Interviewer: The target is a bacterial DUF982 domain-containing protein: MDRLQFEVPVRIAPAPGLPVEEIYSVEQALDFLQNWPARRQGKIHEAAFNACFGATVDVVKTEDACRAFMTFCRVSGLLAKDMMVPGKRGGEARGLRI

The starting binder is a nanobody, numbered sequentially along its chain: QVQLQESGGGLVQAGGSLRLSCAASGNTRNIYIMGWYRQAPGKERELVAGIAFQGRTLYADSVKGRFTISRDNAKNTVYLQMNSLKPEDTAVYYCAVKQRPPGGRFRLYKYWGQGTQVTVSS

Predicted structure:
């Protein structure tokens, strides 16, 4: 199993009219965080970046990096609506999606 | 395919300084994260310091305030300035990089150097 893979992908809606993106790993989260506009990179962005960076260099657990990334997404208004629907977790939740 | 060459290791007395360098060659586009790890005899390899493309850094607690990581993106080279060296810093130091291949959101590929010995005598 990939050490940096999230147990449940983080689903984000980066702008109105754009497709939902799925972030499956710390590496994808870092790429997203790196490309975030500089003027919007506040303390929550910094915390998420540091947690994800720490995971890639083996000093932070992937679970903690995922949690920090999700906090950044929530505060930034990025979470897709279906991330807030009960039953959208793990393989069982994914089995109900179409 | 990235090749990494460490240099700058050696023997130094406690309290001294060394500067390690690691130059990346080959297909060096999009080297995203560069870092230094170390492995002392009988111990597991551990992170010393990391630096992301835009300059964000992370240090092991044991080296904070004594070691400084930096990078020259034009030369694809990472440096580790090691000050106030202690015998406990004795290890083989390895350079590592993570590269994002062009064209996607797929995994970062990790490459390792062969290592350079740092020995700190009392």
């Amino acid at each position: 199993m990939d050490r940096l893979q999230f147990e449940v992908p983080v689903r984000i809606a980066p702008a109105p009219g754009l497709p939902v993106e799925e972030i499956y790993s710390v590496e994808q989260a870092l790429d997203f965080l790196q490309n975030w506009p500089a003027r919007r990179q506040g303390k929550i962005h910094e915390a998420a970046f540091n947690a994800c960076f720490g995971a890639t260099v083996d000093v932070v657990k992937t679970e903690d990096a995922c949690r920090a990334f999700m906090t950044f997404c929530r505060v930034s208004g990025l979470l897709a609506k279906d991330m807030m629907v009960p039953g959208k977790r793990g393989g069982e939740a994914r089995g109900l999606r179409i | 395919q990235v090749q990494l060459q460490e240099s700058g290791g050696g023997l130094v007395q406690a309290g001294g300084s060394l500067r390690l360098s690691c130059a990346a060659s080959g297909n060096t586009r999009n080297i995203y994260i560069m870092g230094w790890y170390r492995q002392a005899p009988g111990k597991e390899r551990e992170l010393v310091a990391g630096i992301a493309f835009q300059g964000r850094t992370l240090y092991a607690d044991s080296v904070k305030g004594r070691f400084t990581i930096s990078r020259d993106n034009a030369k694809n080279t990472v440096y580790l300035q090691m000050n106030s060296l202690k015998p406990e810093d004795t290890a083989v130091y390895y350079c590592a990089v993570k590269q994002r291949p062009p064209g996607g959101r797929f995994r970062l590929y990790k490459y390792w150097g062969q290592g350079t010995q740092v020995t700190v005598s009392s």

Designer: All the structures and binding outcomes here are predictions from modelled complexes, not measurements.

Interviewer: Briefly, what does G to L at binder position 50 do to binding?

Designer: It is predicted to impair it greatly. G50, in CDR2, only grazes the target's F53, and with leucine the binder finds no reliable placement. Glycine has no side chain, so this spot may lack room for one.

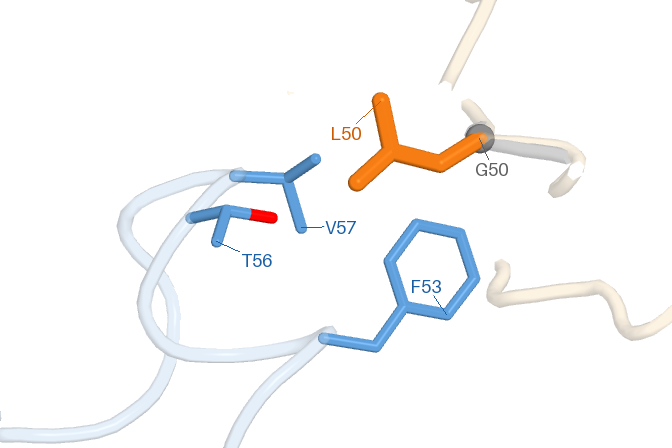
G to L at position 50, overlaid on the earlier pose near target F53, T56 and V57, with the old residue gray, the new one orange and the target's residues blue. Each close-up shows one of several predicted models, with close polar atoms joined by dashes; the text follows the consensus of the predictions, so the two can differ.

Interviewer: Would L to A at position 58 make it bind any differently?

Designer: Yes, far more weakly in the model. This CDR2 leucine rests against the target's F53, whereas the alanine variant has no dependable pose. A methyl group is probably too short to preserve that hydrophobic contact.

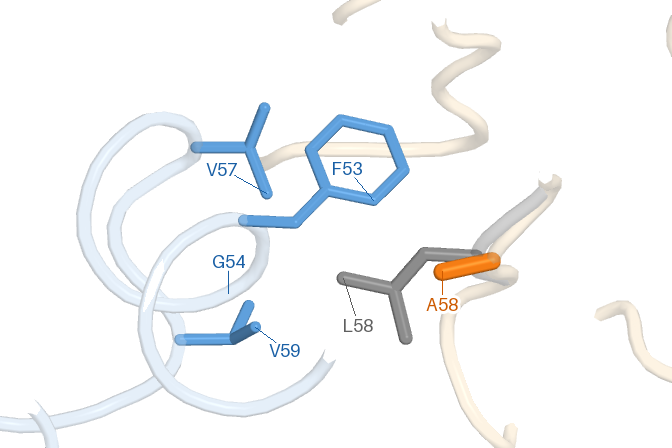
L to A at position 58, overlaid on the earlier pose near target F53, G54, V57 and V59.

Interviewer: Does F to L at position 53 hurt binding?

Designer: No, predicted binding is essentially unchanged. The binder's own F53, in CDR2, just brushes the target's Q34, and so does leucine. The ring seems to matter little, and I keep the starting design.

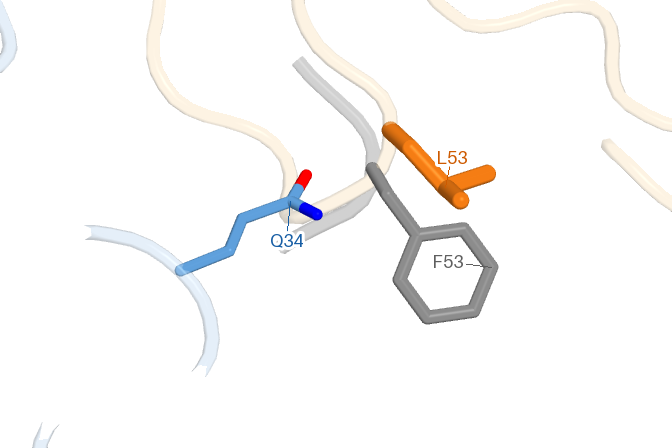
F to L at position 53, beside target Q34.

Interviewer: Would R to H at position 100 be worth keeping?

Designer: No, computed binding declines sharply. R100, in CDR3, lies against the target's D31 and forms a salt bridge with it. Histidine leaves the docking uncertain, perhaps because it is shorter and mostly uncharged.

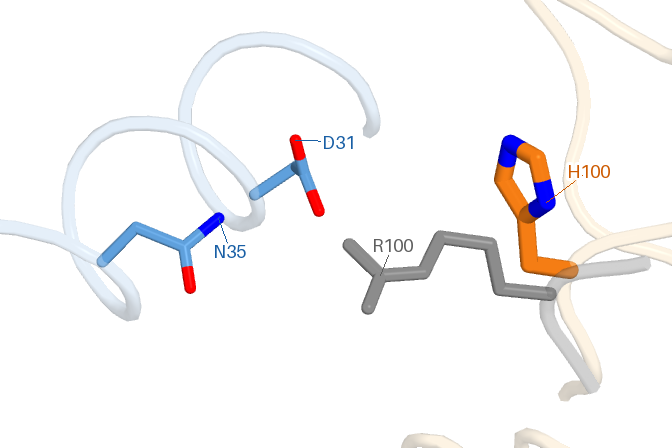
R to H at position 100, overlaid on the earlier pose near target D31 and N35.

Interviewer: Summarise the consequence of I to F at position 33.

Designer: Greatly reduced binding is predicted. I33, in CDR1, nestles against the target's F53, but phenylalanine yields no convincing complex. Both are hydrophobic, so the likely problem is the ring's size and shape.

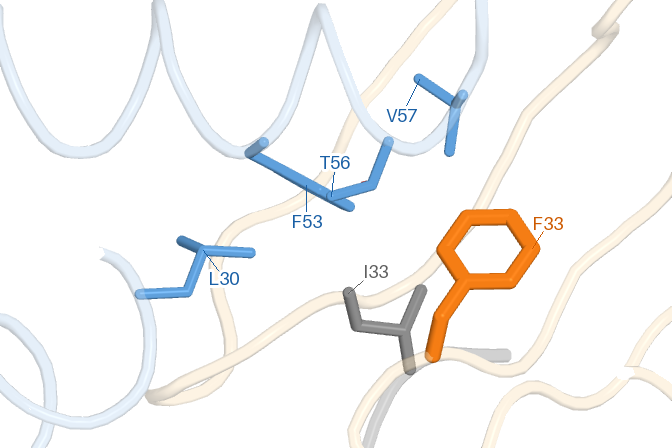
I to F at position 33, overlaid on the earlier pose near target L30, F53, T56 and V57.

Interviewer: And I to G at position 51?

Designer: That impairs predicted binding, though less severely. I51, in CDR2, hardly reaches the target's F53, yet the glycine variant cannot be placed reliably. So faint a contact doesn't explain the loss; isoleucine may instead support the loop's shape.

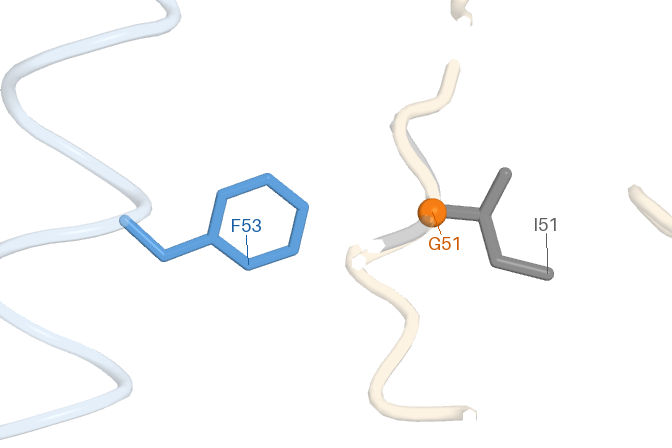
I to G at position 51, overlaid on the earlier pose near target F53.

Interviewer: Would K to R at position 98 change how it binds?

Designer: Yes, it is expected to bind more strongly. K98, in CDR3, hydrogen-bonds to the backbone of the target's T56 but sits near the target's R3, another positive charge. Arginine keeps the hydrogen bond, presses against T56 and forms a salt bridge with the target's D2. The binder's Y37 also gains a hydrogen bond, and its K110 a salt bridge, both with the target's D58. Arginine's longer reach plausibly trades repulsion for attraction. This becomes the best design so far.

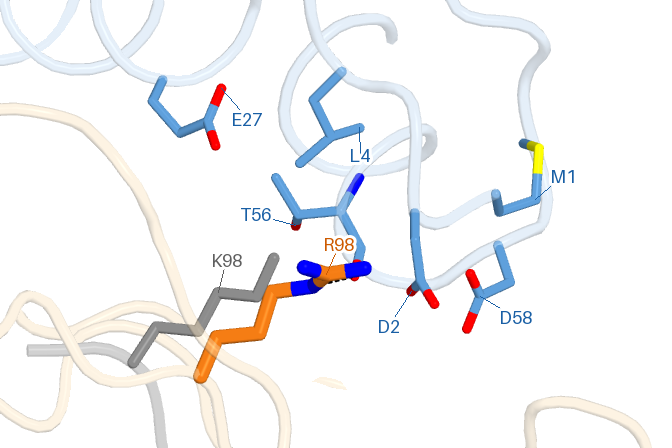
K to R at position 98, among target M1, D2, L4, E27, T56 and D58.

Interviewer: On that design, does L to H at position 108 hurt?

Designer: Yes, it hurts modelled binding. L108, in CDR3, lies against the target's E27 and hydrogen-bonds to it through its own backbone. Histidine keeps the contact but loses the bond. Elsewhere, the binder's Y37 and F106 let go of the target's D58 and D31, respectively. New contacts, including a salt bridge from binder R98 to target E27, apparently don't compensate. Leucine may seat the loop better.

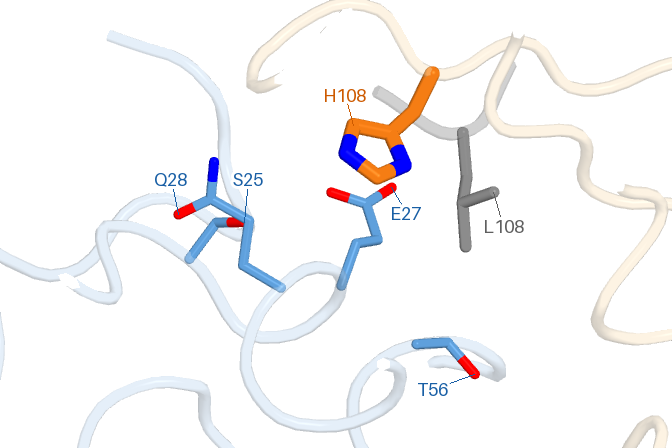
L to H at position 108, near target S25, E27, Q28 and T56.

Interviewer: Is Y to G at position 32 worth adopting?

Designer: No, predicted binding declines. Y32, in CDR1, covers the target's L30 and Q34 and hydrogen-bonds to Q34, while glycine makes no lasting contact. Despite some new packing elsewhere, the binder's F106 leaves target D31, and its R98 ends up near the like-charged target R3. Removing the ring seems to unsettle more than its own patch.

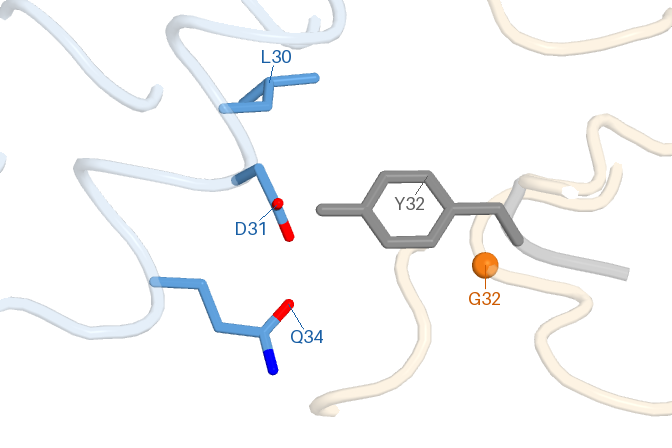
Y to G at position 32, near target L30, D31 and Q34.

Interviewer: What is the consequence of R to G at position 98?

Designer: Much weaker predicted binding. Arginine's salt bridge to target D2 and its hold on target T56 give way to an uncertain pose. Arginine ranks above lysine and glycine far below arginine, suggesting that a long, positive hydrogen-bond donor suits this site.

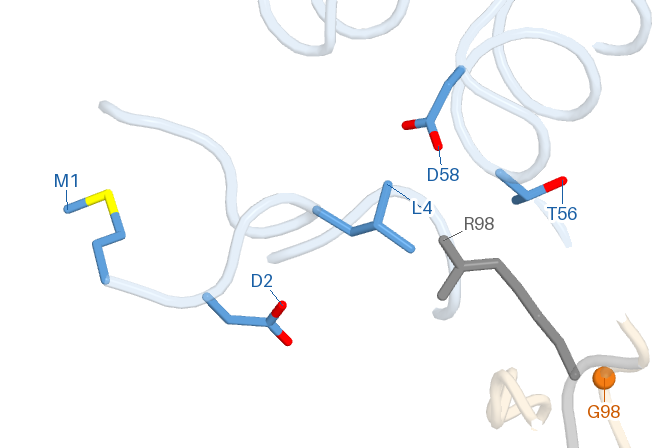
R to G at position 98, near target M1, D2, L4, T56 and D58.

Interviewer: Briefly, G to N at position 50?

Designer: It badly impairs computed binding. Glycine's light touch on the target's F53 is again replaced by no settled pose. Polar asparagine fares poorly just as nonpolar leucine does, which points toward limited space or a backbone that needs glycine.

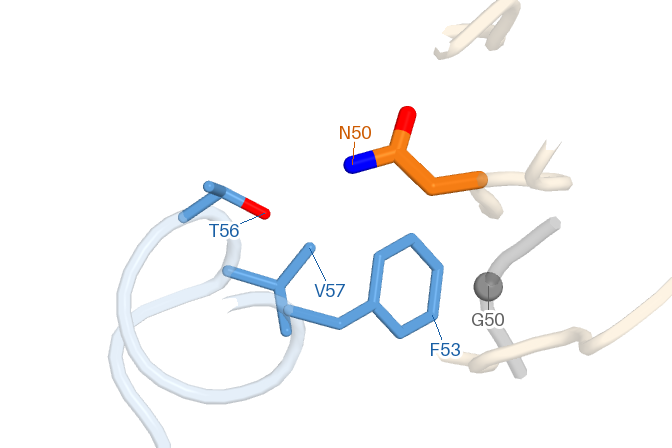
G to N at position 50, near target F53, T56 and V57.

Interviewer: Would I to Q at position 33 bind any differently from the best design so far?

Designer: Yes, far more weakly, by prediction. Isoleucine sits on the target's F53, and glutamine gives no trustworthy arrangement. An amide is probably a poor partner for that hydrophobic surface. Together with the phenylalanine variant, this suggests a need for something both compact and nonpolar.

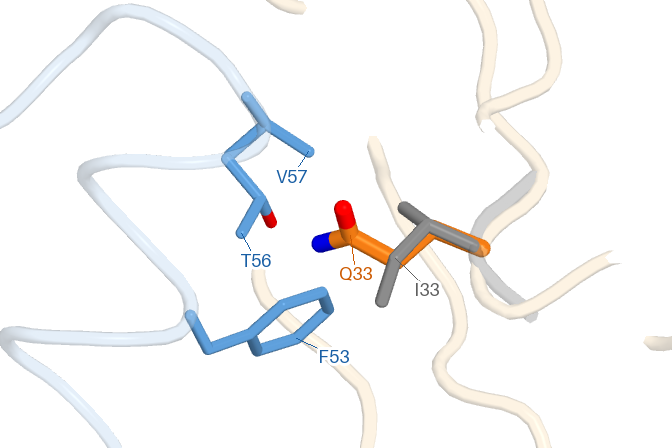
I to Q at position 33, overlaid on the earlier pose near target F53, T56 and V57.

Interviewer: Does F to T at position 106 hurt?

Designer: No, modelled binding stays about the same. F106, in CDR3, spreads over the target's E27, Q28 and D31, and threonine still meets the latter two. This polar surface apparently has little need of a ring. The substitution isn't carried forward.

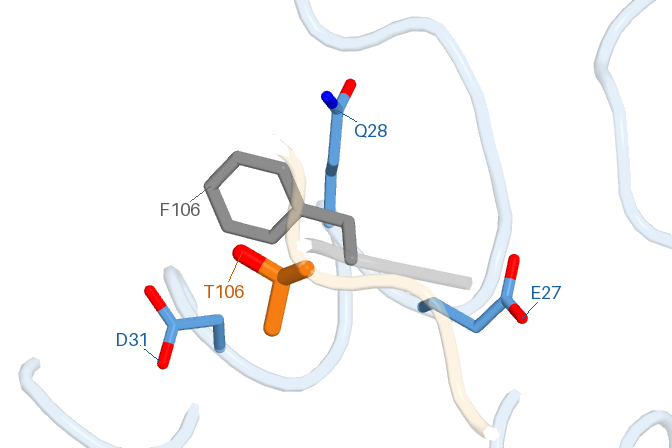
F to T at position 106, near target E27, Q28 and D31.

Interviewer: Would K to R at position 110 be worth keeping?

Designer: Yes, predicted binding improves. Both residues form a salt bridge from CDR3 to the target's D58, and with arginine the binder's I33 also reaches target T56. Arginine can engage a carboxylate through two nitrogens, which may steady the pairing. With R98 and R110, this is now the best design so far.

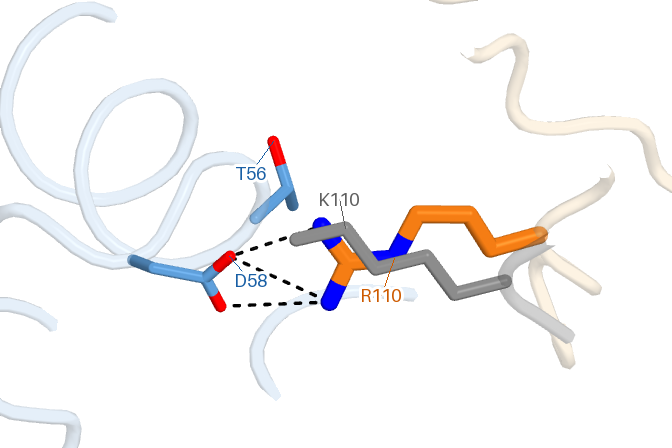
K to R at position 110, near target T56 and D58.

Interviewer: Summarise the effect of Y to K at position 109.

Designer: Essentially unaltered binding is predicted. Neither residue at this CDR3 position makes persistent contact with the target, so the added charge seems to find no partner. Tyrosine stays.

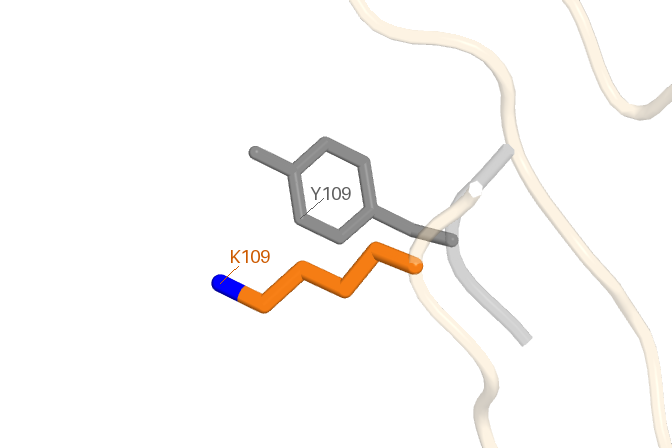
Y to K at position 109, with no target residue close enough to draw.

Interviewer: And what does A to F at position 52 do?

Designer: It improves computed binding. A52, in CDR2, touches the target's F49 and F53. Phenylalanine keeps both and extends to the target's L30 and Q34. The binder's R100 loses its salt bridge with target D31, but fuller coverage of this largely hydrophobic patch seems to outweigh that. I keep the substitution.

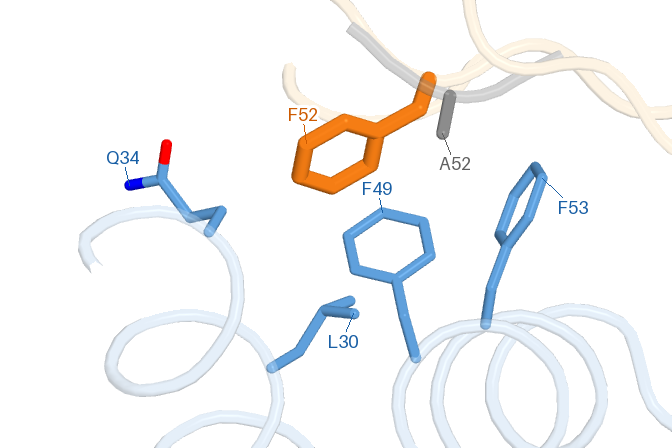
A to F at position 52, among target L30, Q34, F49 and F53.

Interviewer: Which design is best overall?

Designer: The one combining F52, R98 and R110. It is predicted to bind far better than the starting design, with a confidently modelled interface.

Its sequence is: QVQLQESGGGLVQAGGSLRLSCAASGNTRNIYIMGWYRQAPGKERELVAGIFFQGRTLYADSVKGRFTISRDNAKNTVYLQMNSLKPEDTAVYYCAVRQRPPGGRFRLYRYWGQGTQVTVSS

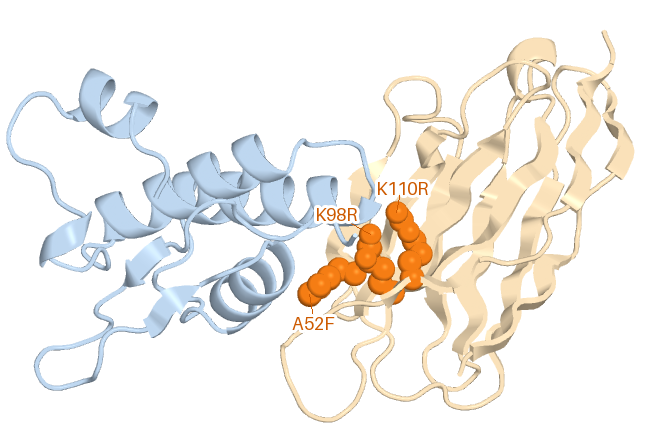
The whole final complex, with the target pale blue, the binder pale orange and the side chains that differ from the start as orange spheres.

Interviewer: What does this target want from a binder?

Designer: The predictions favor hydrophobic cover for the target's L30, F49, F53, V57 and V59. The binder supplies it with a ring at 52, compact isoleucine at 33, and leucines at 58 and framework position 47.

They also favor arginine at binder position 98, holding the target's T56, and at 110, pairing with the target's D58. The target's E27 takes a salt bridge from binder R107 and a backbone hydrogen bond from binder L108.

They disfavor leucine or asparagine in place of the binder's G50, a ring or amide at 33, and histidine at 100 or 108. Stripping back the side chain at 32, 51, 58 or 98 is also costly, although Y32, I51 and R100 are not among the final design's main contacts. Binder positions 53, 106 and 109 each tolerate the one substitution tried.